Scientist: The target is an RNA polymerase sigma-70 factor (Sigma-E family) from Stackebrandtia albiflava.

Target sequence: MRAARGPAAPGHDPPTTAETTSTDVDTEFSRFAAANTMSLLRTAYLLTGDQQLAEDLVQESLARTYLSWRRLHHRGNAAAYTRKVMYHRQVSWWRRRKVAETLTDTMPTTPAPGRDLALELAIRQAVLRLHRAHRAVIVLRFFEDQTETEIAQTLGLSRSTVHHKLQRALKRLAELVPELRGELS

Starting minibinder: MLTLKEILEAYKEGKISKKKAVKEIEELLKKGKLSDEDAIMAFLKILSNSEYAAFLAEKAAKKQ

The two are predicted to dock like this:
């Protein structure tokens, strides 16, 4: 008499057709993706420094969210899950990549922008120059609008550690943006 | 003179423009009323369209 295997559902395989379960899932997911894609792309660009890499990162994160959608629907945490996936995949990418990220031909020459646009550009460039640990907390706090508590959950850190990293990251950004005081001289 | 909190709230509510908010924050910084870190934080909040304006617009649309 062999030990019974667990109650593994028939079809450990993914559902072969999504039509029986996908009608409500596809509608809900499409609404979620539409509401979040621009924000995710902005965040992914700040994390990766490259438009194509950002699109790939968002696409992968959304695909994982879709595959988990029924579980996430039960919990109501799809946005938080997608961000967590996005961060973890980017950290994994950083760990494996030996070649530095390269911003090839990425900064188009713009006409002389207004003061607020020039400062925005300078700040975004400075974020891209942050060490990855500081960049992650800045991006999650200010571009993903997460609280320090939410960032702590996303990164697996204490709230106190997140707070200290944010303070150090803000100090570093201030050093990287001489434009903060209105003039480069 | 507005405090940093008042400037940020006025911007979020659409009562002042981004240019105006930047100028007010710069004045506080020049007068020694803000640290460089606090100014960077404020500019991150104002100059990132995704932090408050988009969220508030989505929230307002749902109040219908």
């Amino acid at each position: 008499m062999r030990a019974a295997r667990g109650p593994a559902a028939p079809g450990h395989d993914p559902p072969t057709t999504a039509e029986t379960t996908s009608t409500d899932v596809d509608t809900e997911f499409s609404r979620f993706a539409a509401a979040n894609t621009m924000s995710l792309l902005r965040t992914a660009y700040l994390l990766t420094g490259d438009q194509q890499l950002a699109e790939d990162l968002v696409q992968e994160s959304l695909a994982r969210t879709y595959l988990s959608w029924r579980r996430l629907h039960h919990r109501g945490n799809a946005a938080a899950y997608t961000r967590k996936v996005m961060y973890h995949r980017q950290v994994s990418w950083w760990r494996r990549r030996k070649v530095a990220e390269t911003l090839t031909d990425t900064m188009p020459t713009t006409p002389a922008p207004g003061r607020d646009l020039a400062l925005e550009l300078a700040i975004r460039q400075a974020v891209l120059r942050l060490h990855r640990a500081h960049r992650a907390v800045i991006v999650l706090r200010f571009f993903e609008d997460q609280t320090e508590t939410e960032i702590a959950q996303t990164l697996g850190l204490s709230r106190s550690t997140v707070h200290h990293k944010l303070q150090r990251a803000l100090k570093r950004l201030a050093e990287l943006v001489p434009e903060l005081r209105g003039e480069l001289s | 003179m507005l405090t940093l909190k008042e400037i940020l709230e006025a911007y979020k509510e659409g009562k002042i423009s981004k240019k105006k908010a930047v100028k007010e924050i710069e004045e506080l910084l020049k007068k020694g009323k803000l640290s460089d870190e606090d100014a960077i934080m404020a500019f991150l909040k104002i100059l990132s369209n995704s932090e408050y304006a988009a969220f508030l617009a989505e929230k307002a649309a749902k109040k219908q």

Colleague: Every structure and binding outcome here is a computed prediction, however believable, and none is measured.

Scientist: The first replacement is p.Asp36Glu. The binder's Asp36 touches target Leu180 and forms a salt bridge with Arg181. What does a longer acid do?

Colleague: The design ranks lower, with no reliable placement on the target. The charge is unchanged, so the extra reach may suit this setting poorly.

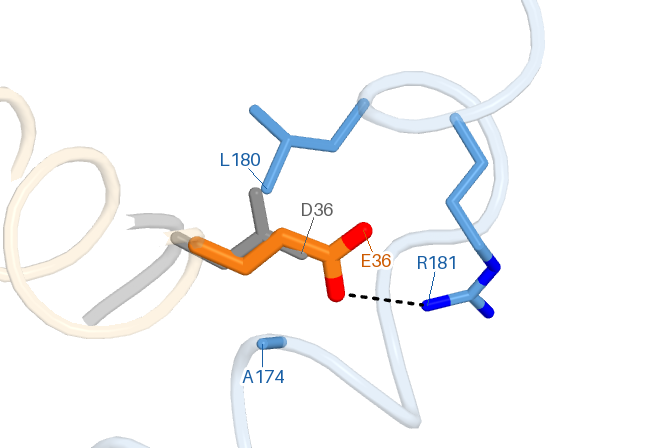
Binder p.Asp36Glu near target Ala174, Leu180 and Arg181, with the old side chain gray, the new one orange and target residues blue. Dashes in these pictures mark polar contacts in a single prediction; only those that persist from model to model count as bonds in the text.

Scientist: What about p.Leu44Phe? Leu44 nestles among target Ile123, Ile138, Phe142 and Phe143.

Colleague: It ranks lower, and its binding position is uncertain. A rigid ring may be too bulky for that hydrophobic patch.

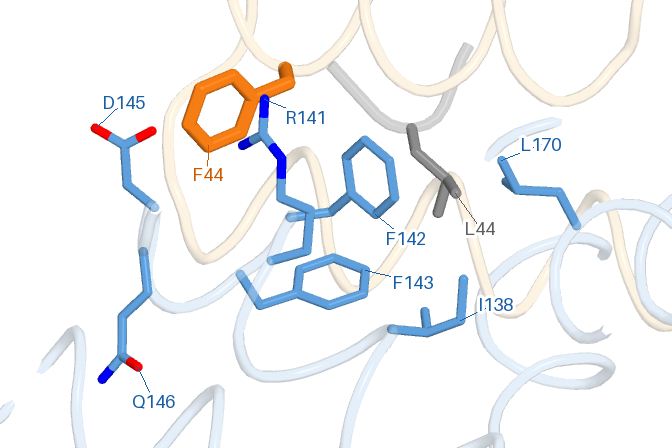
Binder p.Leu44Phe overlaid on the earlier pose, near target Ile138, Phe142 and Phe143.

Scientist: And p.Leu44Ile, keeping the size against the same patch?

Colleague: This also ranks below the start, without a dependable pose. Isoleucine branches closer to the backbone, so shape probably matters as well as greasiness.

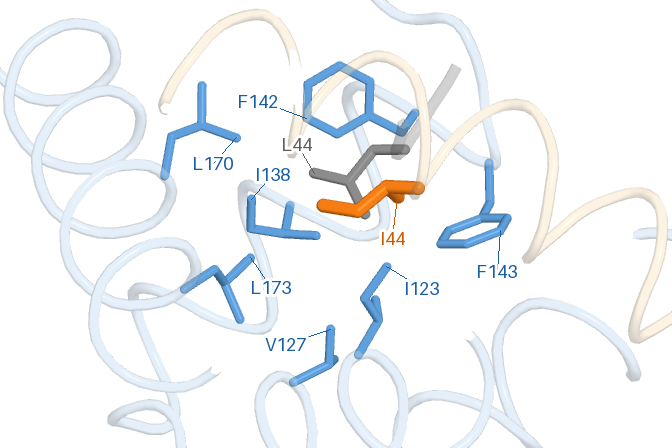
Binder p.Leu44Ile near target Ile123, Ile138, Phe142 and Phe143.

Scientist: Next come p.Asp36Asn, p.Ala39Asn and p.Lys45Val together. Asp36 pairs with target Arg181, Ala39 touches Leu180, and Lys45 lies against Phe142, near the like-charged Arg141.

Colleague: The design ranks lower, and no trustworthy complex emerges. Losing the acid or putting a polar group against Leu180 could hurt, but the three effects can't be separated.

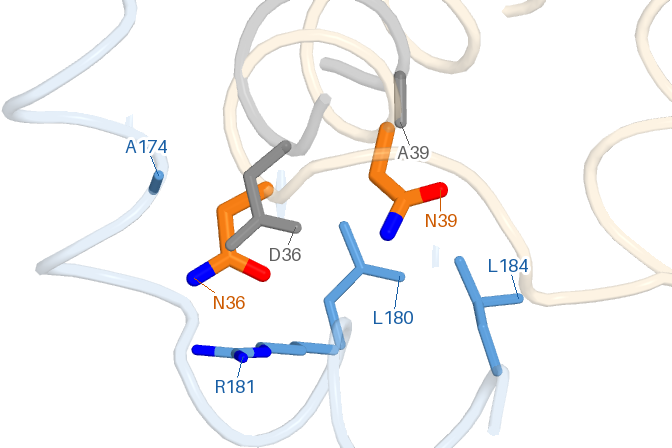
Binder p.Asp36Asn and p.Ala39Asn near target Leu180 and Arg181.

Scientist: How about p.Lys45Gly with p.Ser48Glu? Lys45 rests on target Phe142, while Ser48 hydrogen-bonds to that residue's backbone and touches Phe143.

Colleague: That pair ranks lower, with the docking unresolved. Glycine may loosen the helix, and glutamate cannot donate serine's hydrogen bond. Either could be responsible.

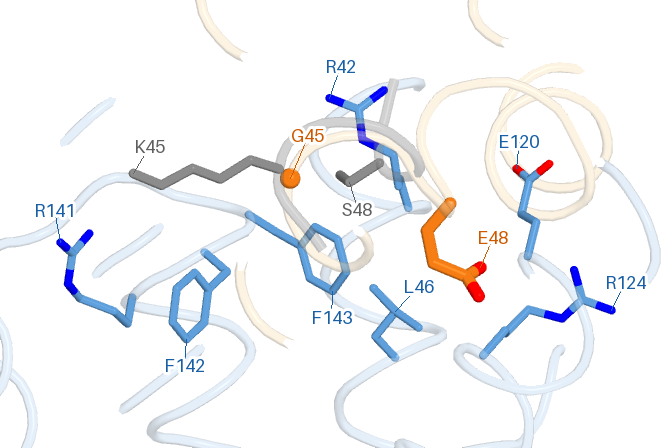
Binder p.Lys45Gly and p.Ser48Glu near target Arg141, Phe142 and Phe143.

Scientist: What happens with p.Phe55Asp? Phe55, on the binder's third helix, has no consistent target contact.

Colleague: It ranks higher and becomes the running best. Asp55 has no consistent partner either, while binder Leu47 moves from target Leu119 to Ile123. Removing an exposed hydrophobic ring might help, but the contacts don't explain the gain.

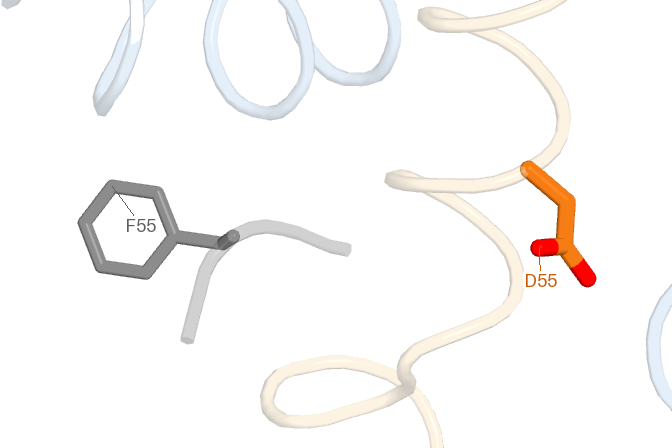
Binder p.Phe55Asp, with the old binder overlaid on the new pose and no target residue close enough to draw.

Scientist: On that background, what about p.Leu44Ile plus p.Ser48Trp? Leu44 touches target Ile138, Phe142 and Phe143, and Ser48 still bonds to the Phe142 backbone.

Colleague: They rank lower, leaving the placement in doubt. Isoleucine has already fared poorly alone, and tryptophan may add crowding where serine fits.

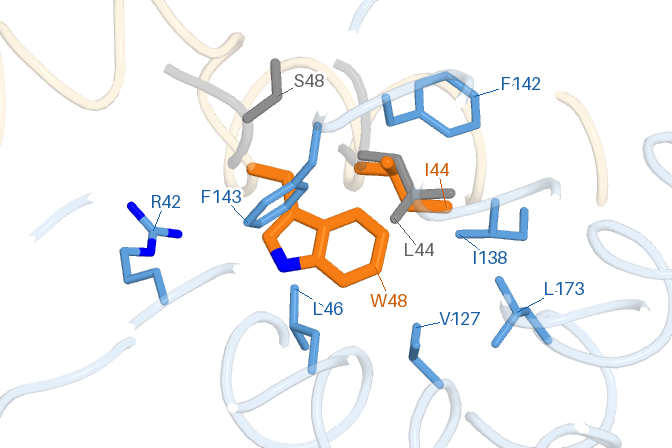
Binder p.Leu44Ile and p.Ser48Trp near target Ile138, Phe142 and Phe143.

Scientist: And p.Ile46Val? Ile46 makes no lasting contact with the target.

Colleague: Valine ranks higher and is carried forward. It finds no regular partner, and binder Leu47 returns from target Ile123 to Leu119. The contacts offer no clear reason.

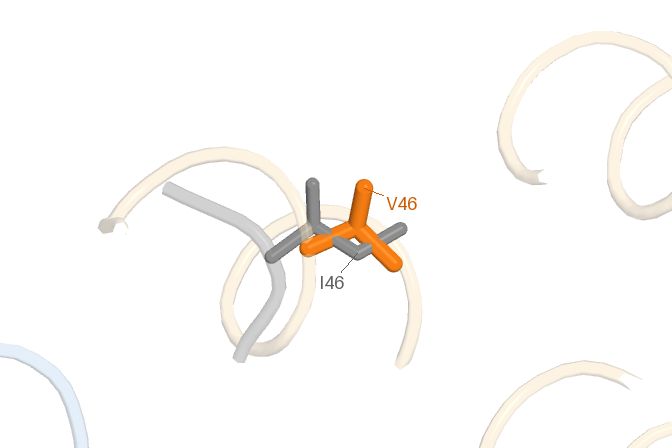
Binder p.Ile46Val, with no target residue near enough to show.

Scientist: Now take p.Met41Ala, p.Glu51Asp and p.Tyr52Arg. Met41 lies against target Phe142 and Leu170, and the other two have no stable contacts.

Colleague: The trio ranks higher and is the new running best. The binder shifts: Ala41 keeps both contacts, Asp51 forms a salt bridge with target Arg124, and Arg52 grazes Phe142, Phe143 and Asp145. Binder Lys18 gains a salt bridge with target Glu120, and binder Leu47 swaps Leu119 for Ile123 again. A smaller residue at 41 may let the helix settle where the charges pair, though no single replacement can take the credit.

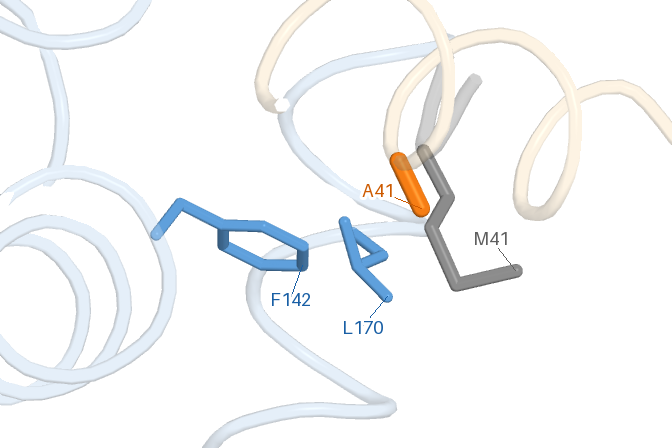
Binder p.Met41Ala beside target Phe142 and Leu170.

Scientist: What does p.Lys59Arg do? Lys59 touches target Ala35 and hydrogen-bonds to Asn36.

Colleague: It ranks about level, so lysine stays. Arginine still touches Ala35 and bonds to its backbone instead of to Asn36, probably an even trade.

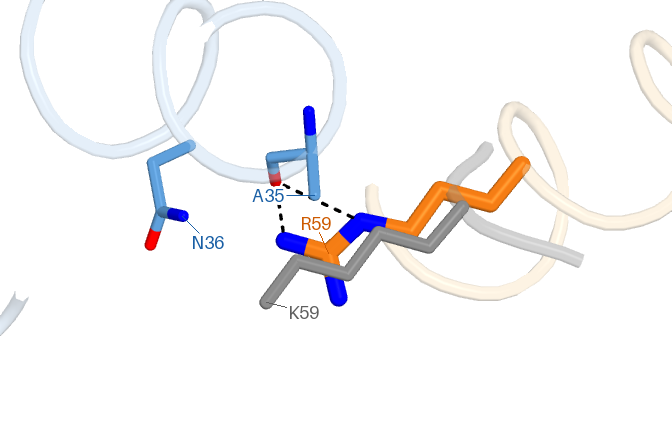
Binder p.Lys59Arg beside target Ala35 and Asn36.

Scientist: And p.Glu26Met with p.Lys62His? Glu26, on the second helix, only brushes target Leu119, and Lys62 rests against Ala34.

Colleague: The ranking hardly moves, and neither is kept. Met26 reaches target Leu180, His62 retains Ala34, and binder Leu47 picks up Phe143. These added contacts apparently bring little net benefit.

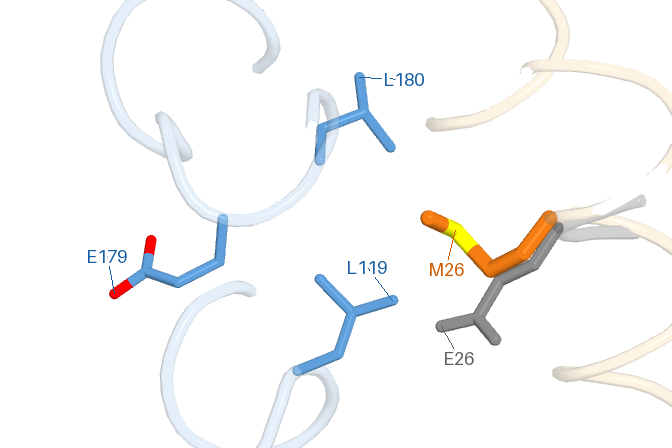
Binder p.Glu26Met near target Leu119, Glu179 and Leu180.

Scientist: What about reversing a charge with p.Lys45Glu? Lys45 lies along target Phe142.

Colleague: The design ranks lower. Glu45 keeps Phe142 and gains a salt bridge with target Arg141, and binder Ile40 reaches Leu170. However, binder Asp51 switches from target Arg124 to Arg42, Asp55 loses the bridge it has by now with Arg42, and Leu47 loses Ile123. In this setting, the new pairing seems to come at the expense of others.

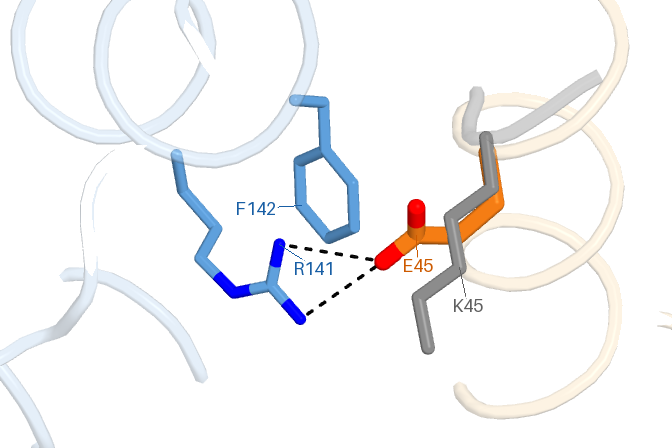
Binder p.Lys45Glu beside target Arg141 and Phe142.

Scientist: Next are p.Glu37Asp, p.Leu44Phe and p.Leu47Glu. Glu37 touches target Leu170 and Lys171, Leu44 fills its hydrophobic patch, and Leu47 meets Glu120, Ile123 and Arg124.

Colleague: This ranks far lower, with no credible docked arrangement. Phe44 is already unfavorable alone. An acid beside target Glu120 and Ile123 may add to the cost, as may shortening residue 37.

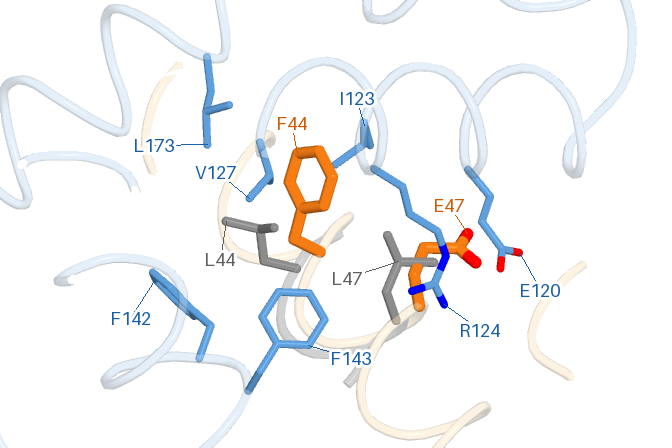
Binder p.Leu44Phe and p.Leu47Glu overlaid on the earlier pose, near target Glu120, Ile123, Phe142 and Phe143.

Scientist: What about p.Asp36Glu with p.Leu47Ile? Asp36 still contacts target Leu180 and Arg181, and Leu47 touches Glu120, Ile123 and Arg124.

Colleague: Together they rank higher and become the running best. Glu36 keeps the Arg181 salt bridge and leans on that residue instead of Leu180. Ile47 trades Arg124 for Phe143, and binder Ile40 gains target Leu170. Tighter hydrophobic packing may help. Since Glu36 alone ranks lower in the starting design, either Ile47 compensates or the changed background suits the longer acid.

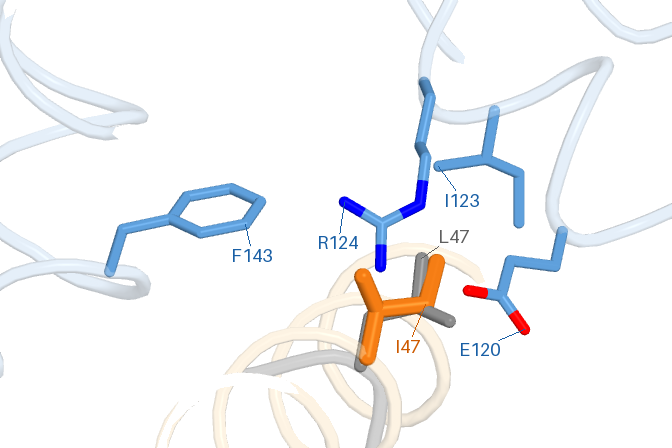
Binder p.Leu47Ile among target Glu120, Ile123, Arg124 and Phe143.

Scientist: And p.Lys19Glu with p.Lys45Glu? Lys19 has no persistent target contact now, and Lys45 touches target Phe142.

Colleague: They rank about the same, and neither is adopted. Glu19 has no regular partner, and Glu45 keeps Phe142 without bridging to Arg141. The effect of an acid at 45 seems to depend on the surrounding sequence.

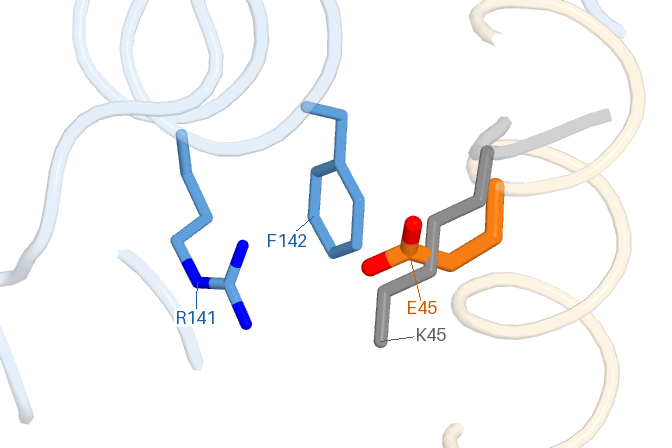
Binder p.Lys45Glu next to target Arg141 and Phe142.

Scientist: Which design is best overall?

Colleague: The one combining p.Asp36Glu, p.Met41Ala, p.Ile46Val, p.Leu47Ile, p.Glu51Asp, p.Tyr52Arg and p.Phe55Asp. It ranks far higher than the start, and its interface is predicted with confidence.

Final sequence: MLTLKEILEAYKEGKISKKKAVKEIEELLKKGKLSEEDAIAAFLKVISNSDRAADLAEKAAKKQ

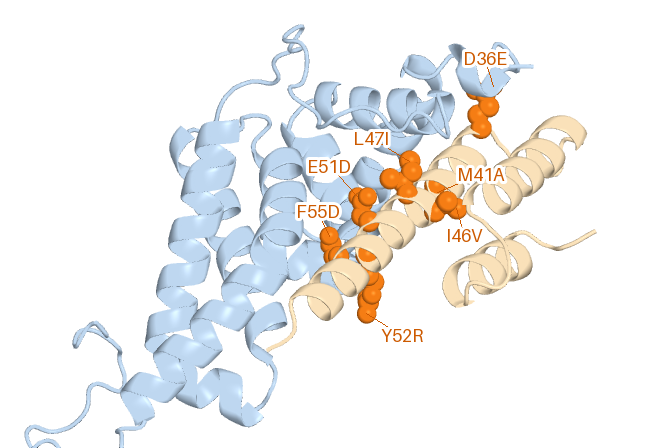
The final complex, with the target pale blue, the binder pale orange and side chains differing from the start as orange spheres.

Scientist: So what does this target want from a binder?

Colleague: The predictions favor a hydrophobic face on the third helix. Binder Ile40 and Phe43 cover target Ile123 and Leu180, Leu44 fits against Ile138, Phe142 and Phe143, and Ile47 spans Ile123 and Phe143. Alanine suffices at 41, and the small Ser48 supplies a hydrogen bond to the target's Phe142 backbone.

Around that core, they favor complementary charges: binder acids at 36, 51 and 55 facing target Arg181, Arg124 and Arg42, and binder Lys18 facing target Glu120. They argue against phenylalanine or isoleucine at 44 and, less firmly because other replacements came along, against an acid at 47, a large residue at 48 or losing the charge at 36. An added salt bridge is also worth avoiding when it displaces existing ones.